# A minibinder for a pyridoxamine 5'-phosphate oxidase putative domain-containing protein

Our target was the pyridoxamine 5'-phosphate oxidase putative domain-containing protein from Morganellaceae.

Target sequence: MNKHIQSSFNLLSNIRIFNLSTHDPDTDSVWSSTLFYIPQYNPLKLIWYSKQNTRHSRELHINPRVSGTIYRSLIMPDSSLDLAGCQFVGYARQVPDEQLQETHDHFFLNTFPDENIRKKKARPISDYQGQAERRFYELEIQAWWVYDSDAWTLHKDDDCVQVPLGELLASPMFTEK

Starting binder sequence: SFSDEELIELIDEAAGDDEDMTAAELLADVLIEFGDDFTADDFVQVQRLVQNYESLLERKRRR

The two are predicted to dock like this:
């Protein structure tokens, strides 16, 4: 088994916060945001929602080309699980209205797997359309890299290793999702 | 940014009387309700506080 596919699965299964990098071409400035997300597979997407007027939401509307990272932000001293981190690039957009119901269902089913909790805590779809402040957004990942901790340990090599998305998503770990 | 005390109040509000929530579900609920106003440090601290919150609830139940 490719250890980098396993690392990717561990990150996407265990971490629900990612960092989004956006760019404003009008000011040639960059921005970074920390967001709660739910993964969606085939194609690989990160799903979140934000108020439309946040800086990252405004910037991705102007320039949909984005990058991001996922890593464990809180390190447990005795954890044996290797969550070395990842970097990715892709395209972000507001989820179009015709996909809103499917996105809403997927997001809350995976946020609150327990049905009784989900019935109490899931926000109604009306909070994400019309005159509401918030919208769903998606980042479709186009390329994905993971940090290789063995290369650092052995050779002090800190480069990330690209994992081809076709190989990643074909793995049995992801096809059972 | 929010102090620990303020974050604990938000966590209490999200939890309500639902003792069945996992730490992951509680974190998600806090971030869904309040995360728009969080800095990156708030995200880190809320994760820490949610992990400790389950222990606090167990101690309260035993009293």
């Amino acid at each position: 088994m490719n250890k980098h596919i396993q690392s990717s699965f561990n990150l996407l299964s265990n971490i629900r916060i990612f960092n989004l990098s956006t760019h404003d071409p009008d000011t040639d400035s960059v921005w970074s945001s920390t967001l709660f997300y739910i993964p969606q597979y085939n194609p690989l997407k990160l799903i979140w929602y934000s108020k439309q007027n946040t800086r990252h939401s405004r910037e991705l509307h102007i320039n949909p080309r984005v990058s991001g990272t996922i890593y464990r932000s809180l390190i447990m001293p005795d954890s044996s699980l290797d969550l070395a981190g990842c970097q990715f690039v892709g395209y972000a957009r507001q989820v179009p209205d015709e996909q809103l119901q499917e996105t809403h269902d997927h997001f809350f089913l995976n946020t609150f797997p327990d049905e009784n909790i989900r019935k109490k805590k899931a926000r109604p779809i009306s909070d994400y359309q019309g005159q509401a402040e918030r919208r769903f957004y998606e980042l479709e990942i186009q390329a994905w890299w993971v940090y290789d901790s063995d290369a650092w340990t052995l050779h002090k090599d800190d480069d990330c290793v690209q994992v081809p998305l076709g190989e990643l998503l074909a793995s049995p770990m992801f096809t059972e999702k | 940014s929010f102090s620990d005390e303020e974050l604990i109040e938000l966590i209490d509000e999200a939890a309500g009387d639902d003792e069945d929530m996992t730490a992951a579900e509680l974190l998600a609920d806090v971030l869904i309700e309040f995360g728009d106003d969080f800095t990156a440090d708030d995200f880190v601290q809320v994760q820490r506080l949610v992990q400790n919150y389950e222990s606090l609830l167990e101690r309260k139940r035993r009293r």

Every structure and binding outcome here was computed, not measured.

## The target-facing sides of helices 2 and 3

We began with E to W at binder position 25, which was predicted to lower binding sharply. In the starting binder, our initial working design, this helix 2 glutamate lay against target F112, P113 and I117. With tryptophan, the binder could not be placed reliably. Those nonpolar neighbours might seem inviting, but perhaps the ring did not fit, or the glutamate's polar tip mattered.

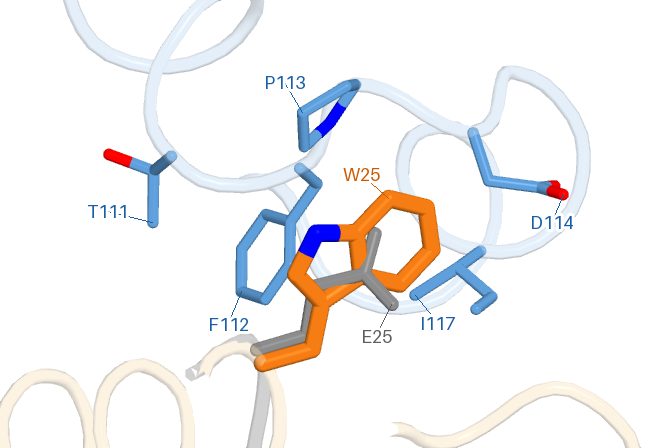
E to W at position 25, overlaid on the earlier pose, with the old side chain gray, the new one orange, and target residues including F112, P113 and I117 blue. Throughout, dashed lines are the polar contacts of just the one model drawn; a bond that most other predictions lack is treated as absent in the text.

Next came F to D at position 43, probably a far looser binder than the working design. This helix 3 phenylalanine had rested on target I17 and T34, and aspartate left no convincing complex. A short, charged group was presumably a poor substitute for a ring covering nonpolar surface.

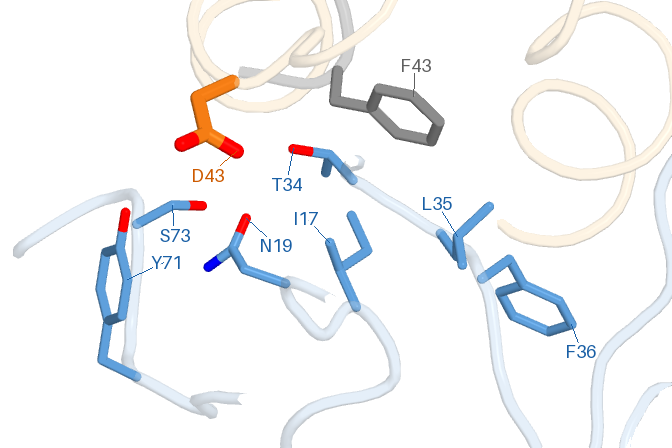
F to D at position 43, overlaid on the earlier pose, near target I17, T34 and L35.

For Q to E at position 51, predicted binding moved in neither direction. The glutamine had only grazed target L74 and M76, and the glutamate made no lasting contact. Binder D36 gained a salt bridge to target K51, without evident benefit, and the mutation was not kept.

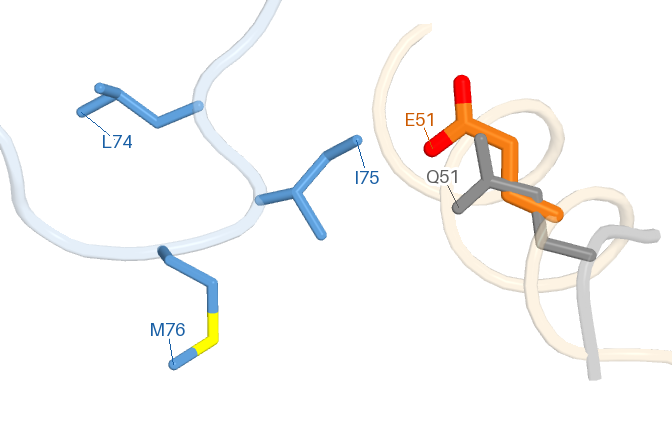
Q to E at position 51, near target L74, I75 and M76.

With D to K at position 36, the candidate likely ranked far below the working design. The helix 2 aspartate had leaned on target K51 and formed a salt bridge with target R134. Lysine gave no dependable binding mode, plausibly because it brought a positive charge to an already positive patch.

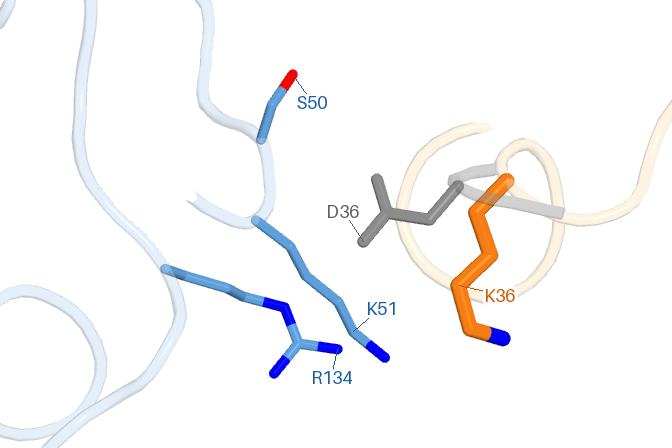
D to K at position 36, near target S50, K51 and R134.

E to Y at position 25 was computed to be strongly affinity-reducing. Where glutamate had met target F112, P113 and I117, tyrosine yielded no trustworthy arrangement. As with tryptophan, either the added ring or the lost carboxylate could have been responsible.

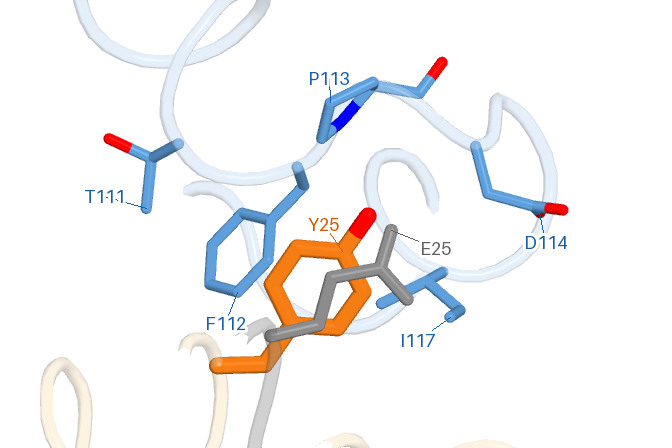
E to Y at position 25, near target F112, P113 and I117.

Introducing Q to R at position 45 was predicted to leave binding intact. Neither side chain at this helix 3 position engaged the target consistently, so the new charge presumably had little to act on. The working design kept its glutamine.

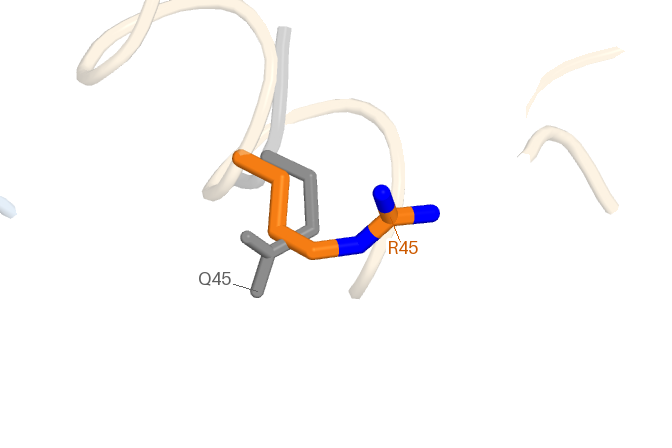
Q to R at position 45, with no target residue near enough to draw.

## Around target T34, F36 and F112

The candidate with A to W at position 28 probably bound far more loosely than the working design. This helix 2 alanine had sat against target F36, and tryptophan left the binder's placement unresolved. A space suited to a methyl group may simply have been too small.

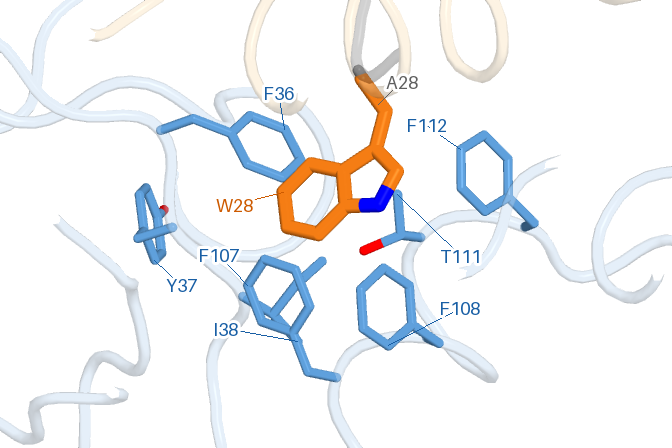
A to W at position 28, overlaid on the earlier pose, near target F36, F107 and F112.

What about A to I at position 28? Predicted binding went steeply downward. Alanine's contact with target F36 again gave way to an uncertain complex. Even a mid-sized hydrophobic side chain seemed too much, suggesting that helix 2 approached the target very closely here.

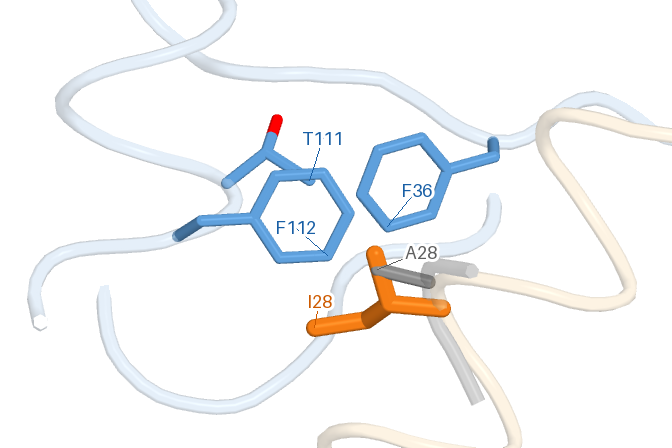
A to I at position 28, near target F36, T111 and F112.

With A to K at position 40, the binder likely ranked below the working design. The helix 3 alanine had merely brushed target T34, yet lysine produced no reliable pose. So faint a contact did not explain the loss.

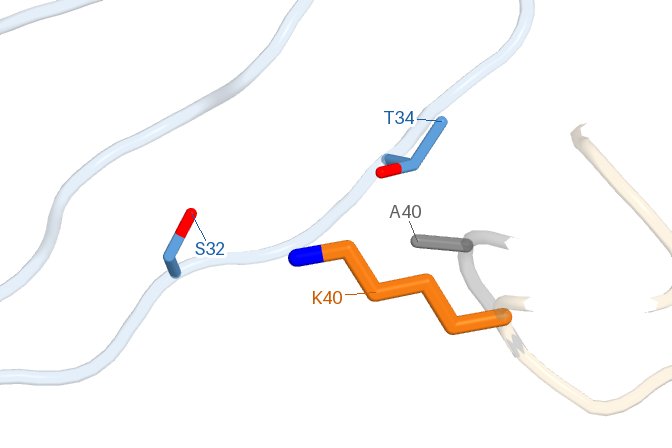
A to K at position 40, near target S32 and T34.

E to F at position 25 was modelled as greatly reducing affinity. The glutamate's packing against target F112, P113 and I117 was replaced by no well-defined interface. Phenylalanine thus behaved like tryptophan and tyrosine, and the starting sequence remained our working design.

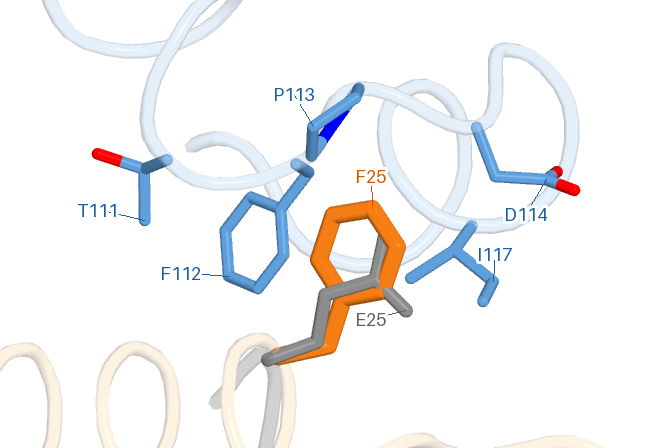
E to F at position 25, overlaid on the earlier pose, near target F112, P113 and I117.

Introducing I to L at position 32 was predicted to raise binding greatly. In helix 2, isoleucine had touched target Y49 and F112, with a backbone hydrogen bond to Y49. Leucine lacked that bond but kept both neighbours and also reached target F36 and F107, while binder D36 gained a salt bridge to target K51.

Leucine is the same size as isoleucine, but it branches farther from the backbone and generally suits helices better. That shape apparently let it settle more fully among the aromatic rings. This candidate became the working design.

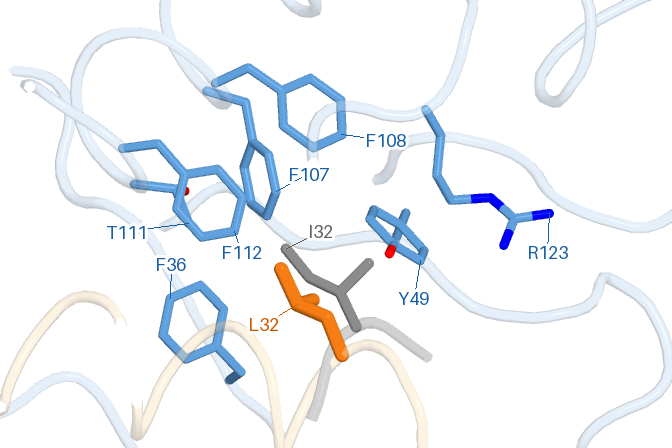
I to L at position 32, near target F36, Y49, F107 and F112.

On that background, D to M at position 29 probably loosened binding. Both side chains lay against target F112 and K121, but only aspartate could form the salt bridge to K121. Binder D18 picked up a bridge to that lysine, while binder D36 lost its bridge to target K51. Nonpolar contact apparently could not replace the original charge pairing.

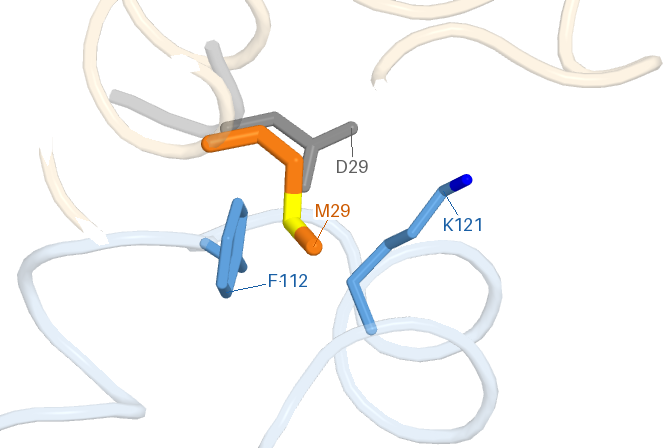
D to M at position 29, near target F112 and K121.

For L to M at position 32, the predicted direction of binding was downward. Methionine retained target Y49 and F112 but traded F36 and F107 for F108 and R123. Binder L31 and Q47 also lost touch with target I17. The longer, unbranched chain seemed to reach elsewhere in the pocket and unsettle packing beyond it.

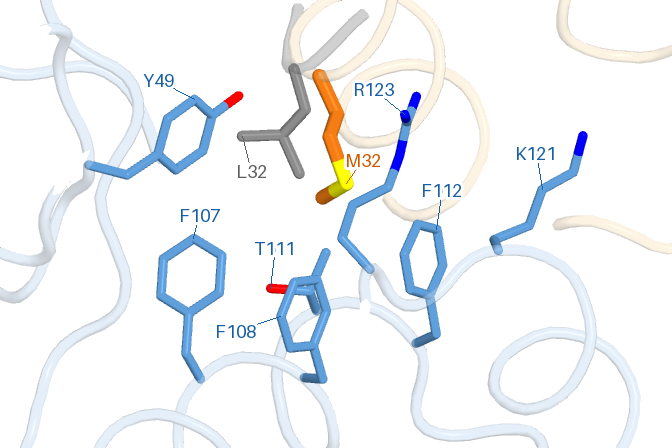
L to M at position 32, near target Y49, F108, F112 and R123.

E to L at position 25 was computed to weaken affinity severely. In the working design, the glutamate lay along target F112, P113 and I117 and now also hydrogen-bonded to the backbone of target D114. Leucine gave no credible docking. Since it is much smaller than the aromatics, loss of the carboxylate looked like the better common explanation.

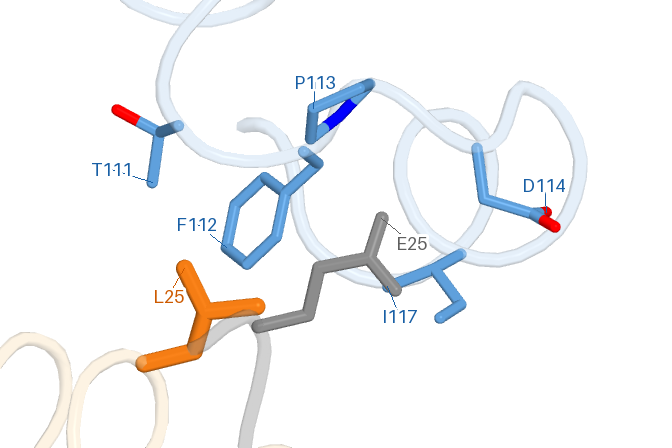
E to L at position 25, near target F112, P113, D114 and I117.

## Target I17, the S73 loop and the aromatic pocket

Introducing Q to M at position 47 was expected to lower binding greatly. This helix 3 glutamine had rested on target I17 and hydrogen-bonded to target S73, whereas methionine only skimmed target S73 and I75. Binder E25 lost contact with target I117, and binder F43 with target I17. Binder D36 exchanged its salt bridge to target K51 for a bond to that residue's backbone and contact with target T54. The amide may have helped hold the whole binder in register.

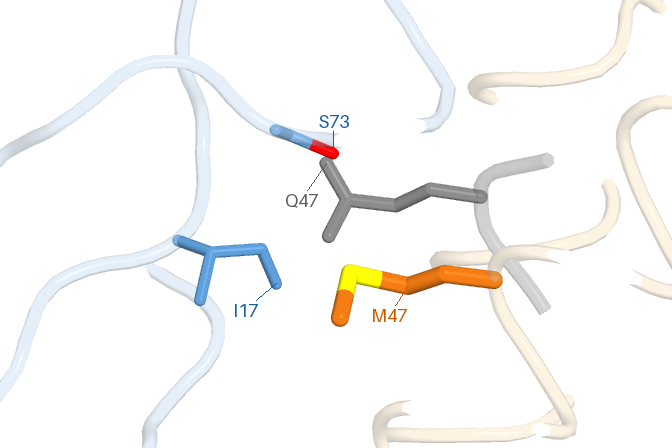
Q to M at position 47, near target I17 and S73.

With L to P at position 32, the candidate likely ranked far below the working design. Leucine had nestled among target F36, Y49, F107 and F112, while proline left no clear binding mode. Lacking both leucine's reach and a backbone amide hydrogen, proline may have emptied the pocket and distorted helix 2.

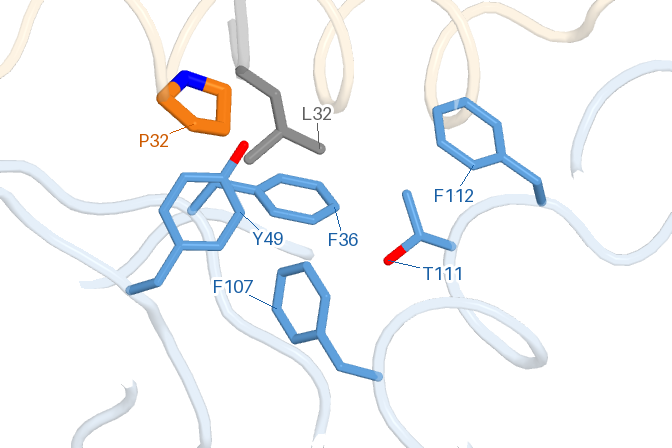
L to P at position 32, near target F36, Y49, F107 and F112.

V to Y at position 44 was predicted to be affinity-enhancing. From helix 3, valine had scarcely reached target S73. Tyrosine spread across target I17, T34 and S73 and hydrogen-bonded to target N19, while binder F43 gained contact with target L35. The ring seemed to fill unused space and offer a polar partner, though these contributions were not tested separately. Y44 joined L32 in the working design.

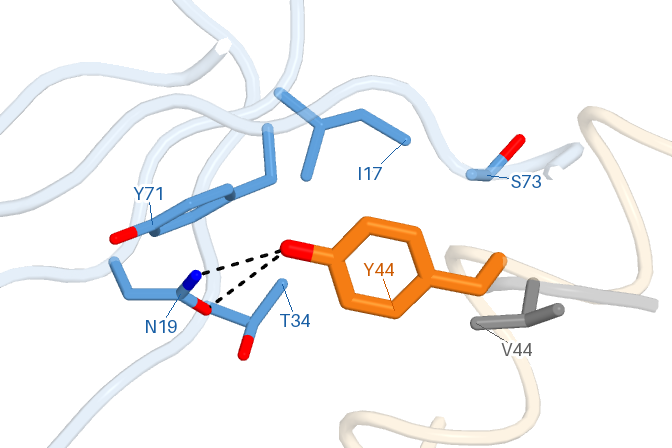
V to Y at position 44, near target I17, N19, T34 and S73.

The candidate with R to D at position 48 was probably indistinguishable from the working design. The helix 3 arginine had leaned on target L74, and aspartate instead hydrogen-bonded to target S73. The exchange was apparently even, and arginine stayed.

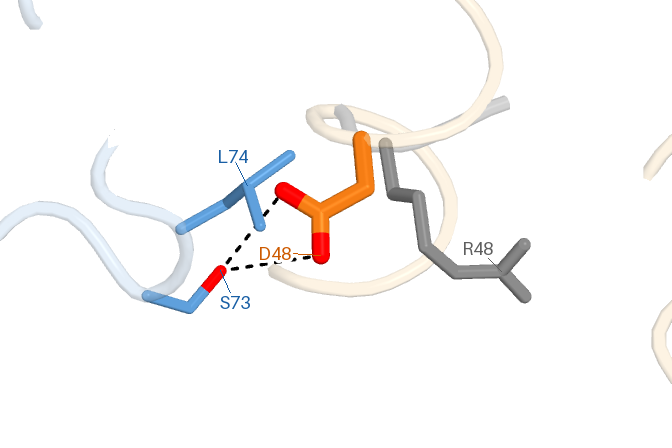
R to D at position 48, near target S73 and L74.

For L to M at position 32, now with binder Y44 present, predicted binding went down. Methionine kept target F112 but gave up F36, Y49 and F107 for F108 and R123. Binder A28 gained contact with target F112, while binder L31 again lost target I17. The repeated shift suggested that this pocket selected for shape as well as hydrophobicity.

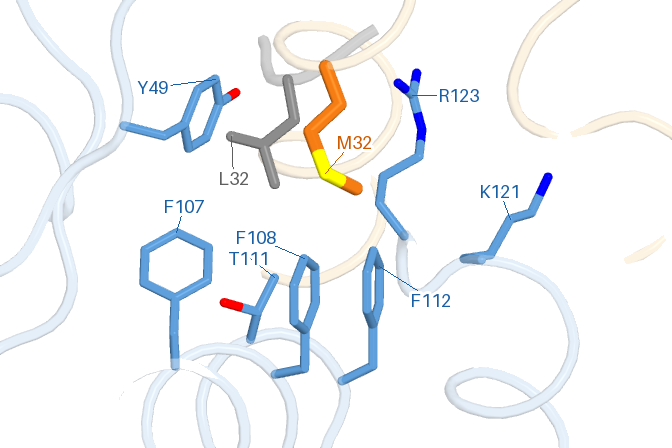
L to M at position 32, near target F107, F108, F112 and R123.

## The whole interface

The best design carried I to L at position 32 and V to Y at position 44. It was predicted to bind far better than the start, with a confidently modelled interface.

Final binder sequence: SFSDEELIELIDEAAGDDEDMTAAELLADVLLEFGDDFTADDFYQVQRLVQNYESLLERKRRR

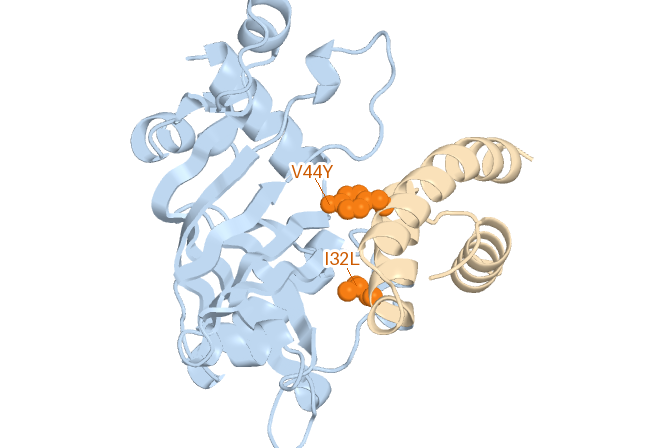
The whole final complex, with the target pale blue, the binder pale orange, and the mutated binder side chains L32 and Y44 as orange spheres.

So what did this target want from a binder? On helix 2, the predictions favored leucine at position 32, among target F36, Y49, F107 and F112, and a small alanine at position 28 against target F36. On helix 3, they favored aromatic side chains over target I17 and T34: phenylalanine at position 43, and tyrosine at position 44 with its hydrogen bond to target N19.

Around that core, they favored specific polar partners: binder E25 for the backbone of target D114, binder D29 for target K121, binder D36 for target K51 and R134, and binder Q47 for target S73. Binder A14, D18, M21 and L31 also made contacts but went untested, while positions 45, 48 and 51 each tolerated the one mutation tried.

The predictions argued against adding bulk at binder position 28, placing lysine at 36 or 40 or aspartate at 43, and using isoleucine, methionine or especially proline at 32. They also disfavored hydrophobic replacements at 25, 29 and 47, where the polar side chains were worth keeping even beside nonpolar target residues.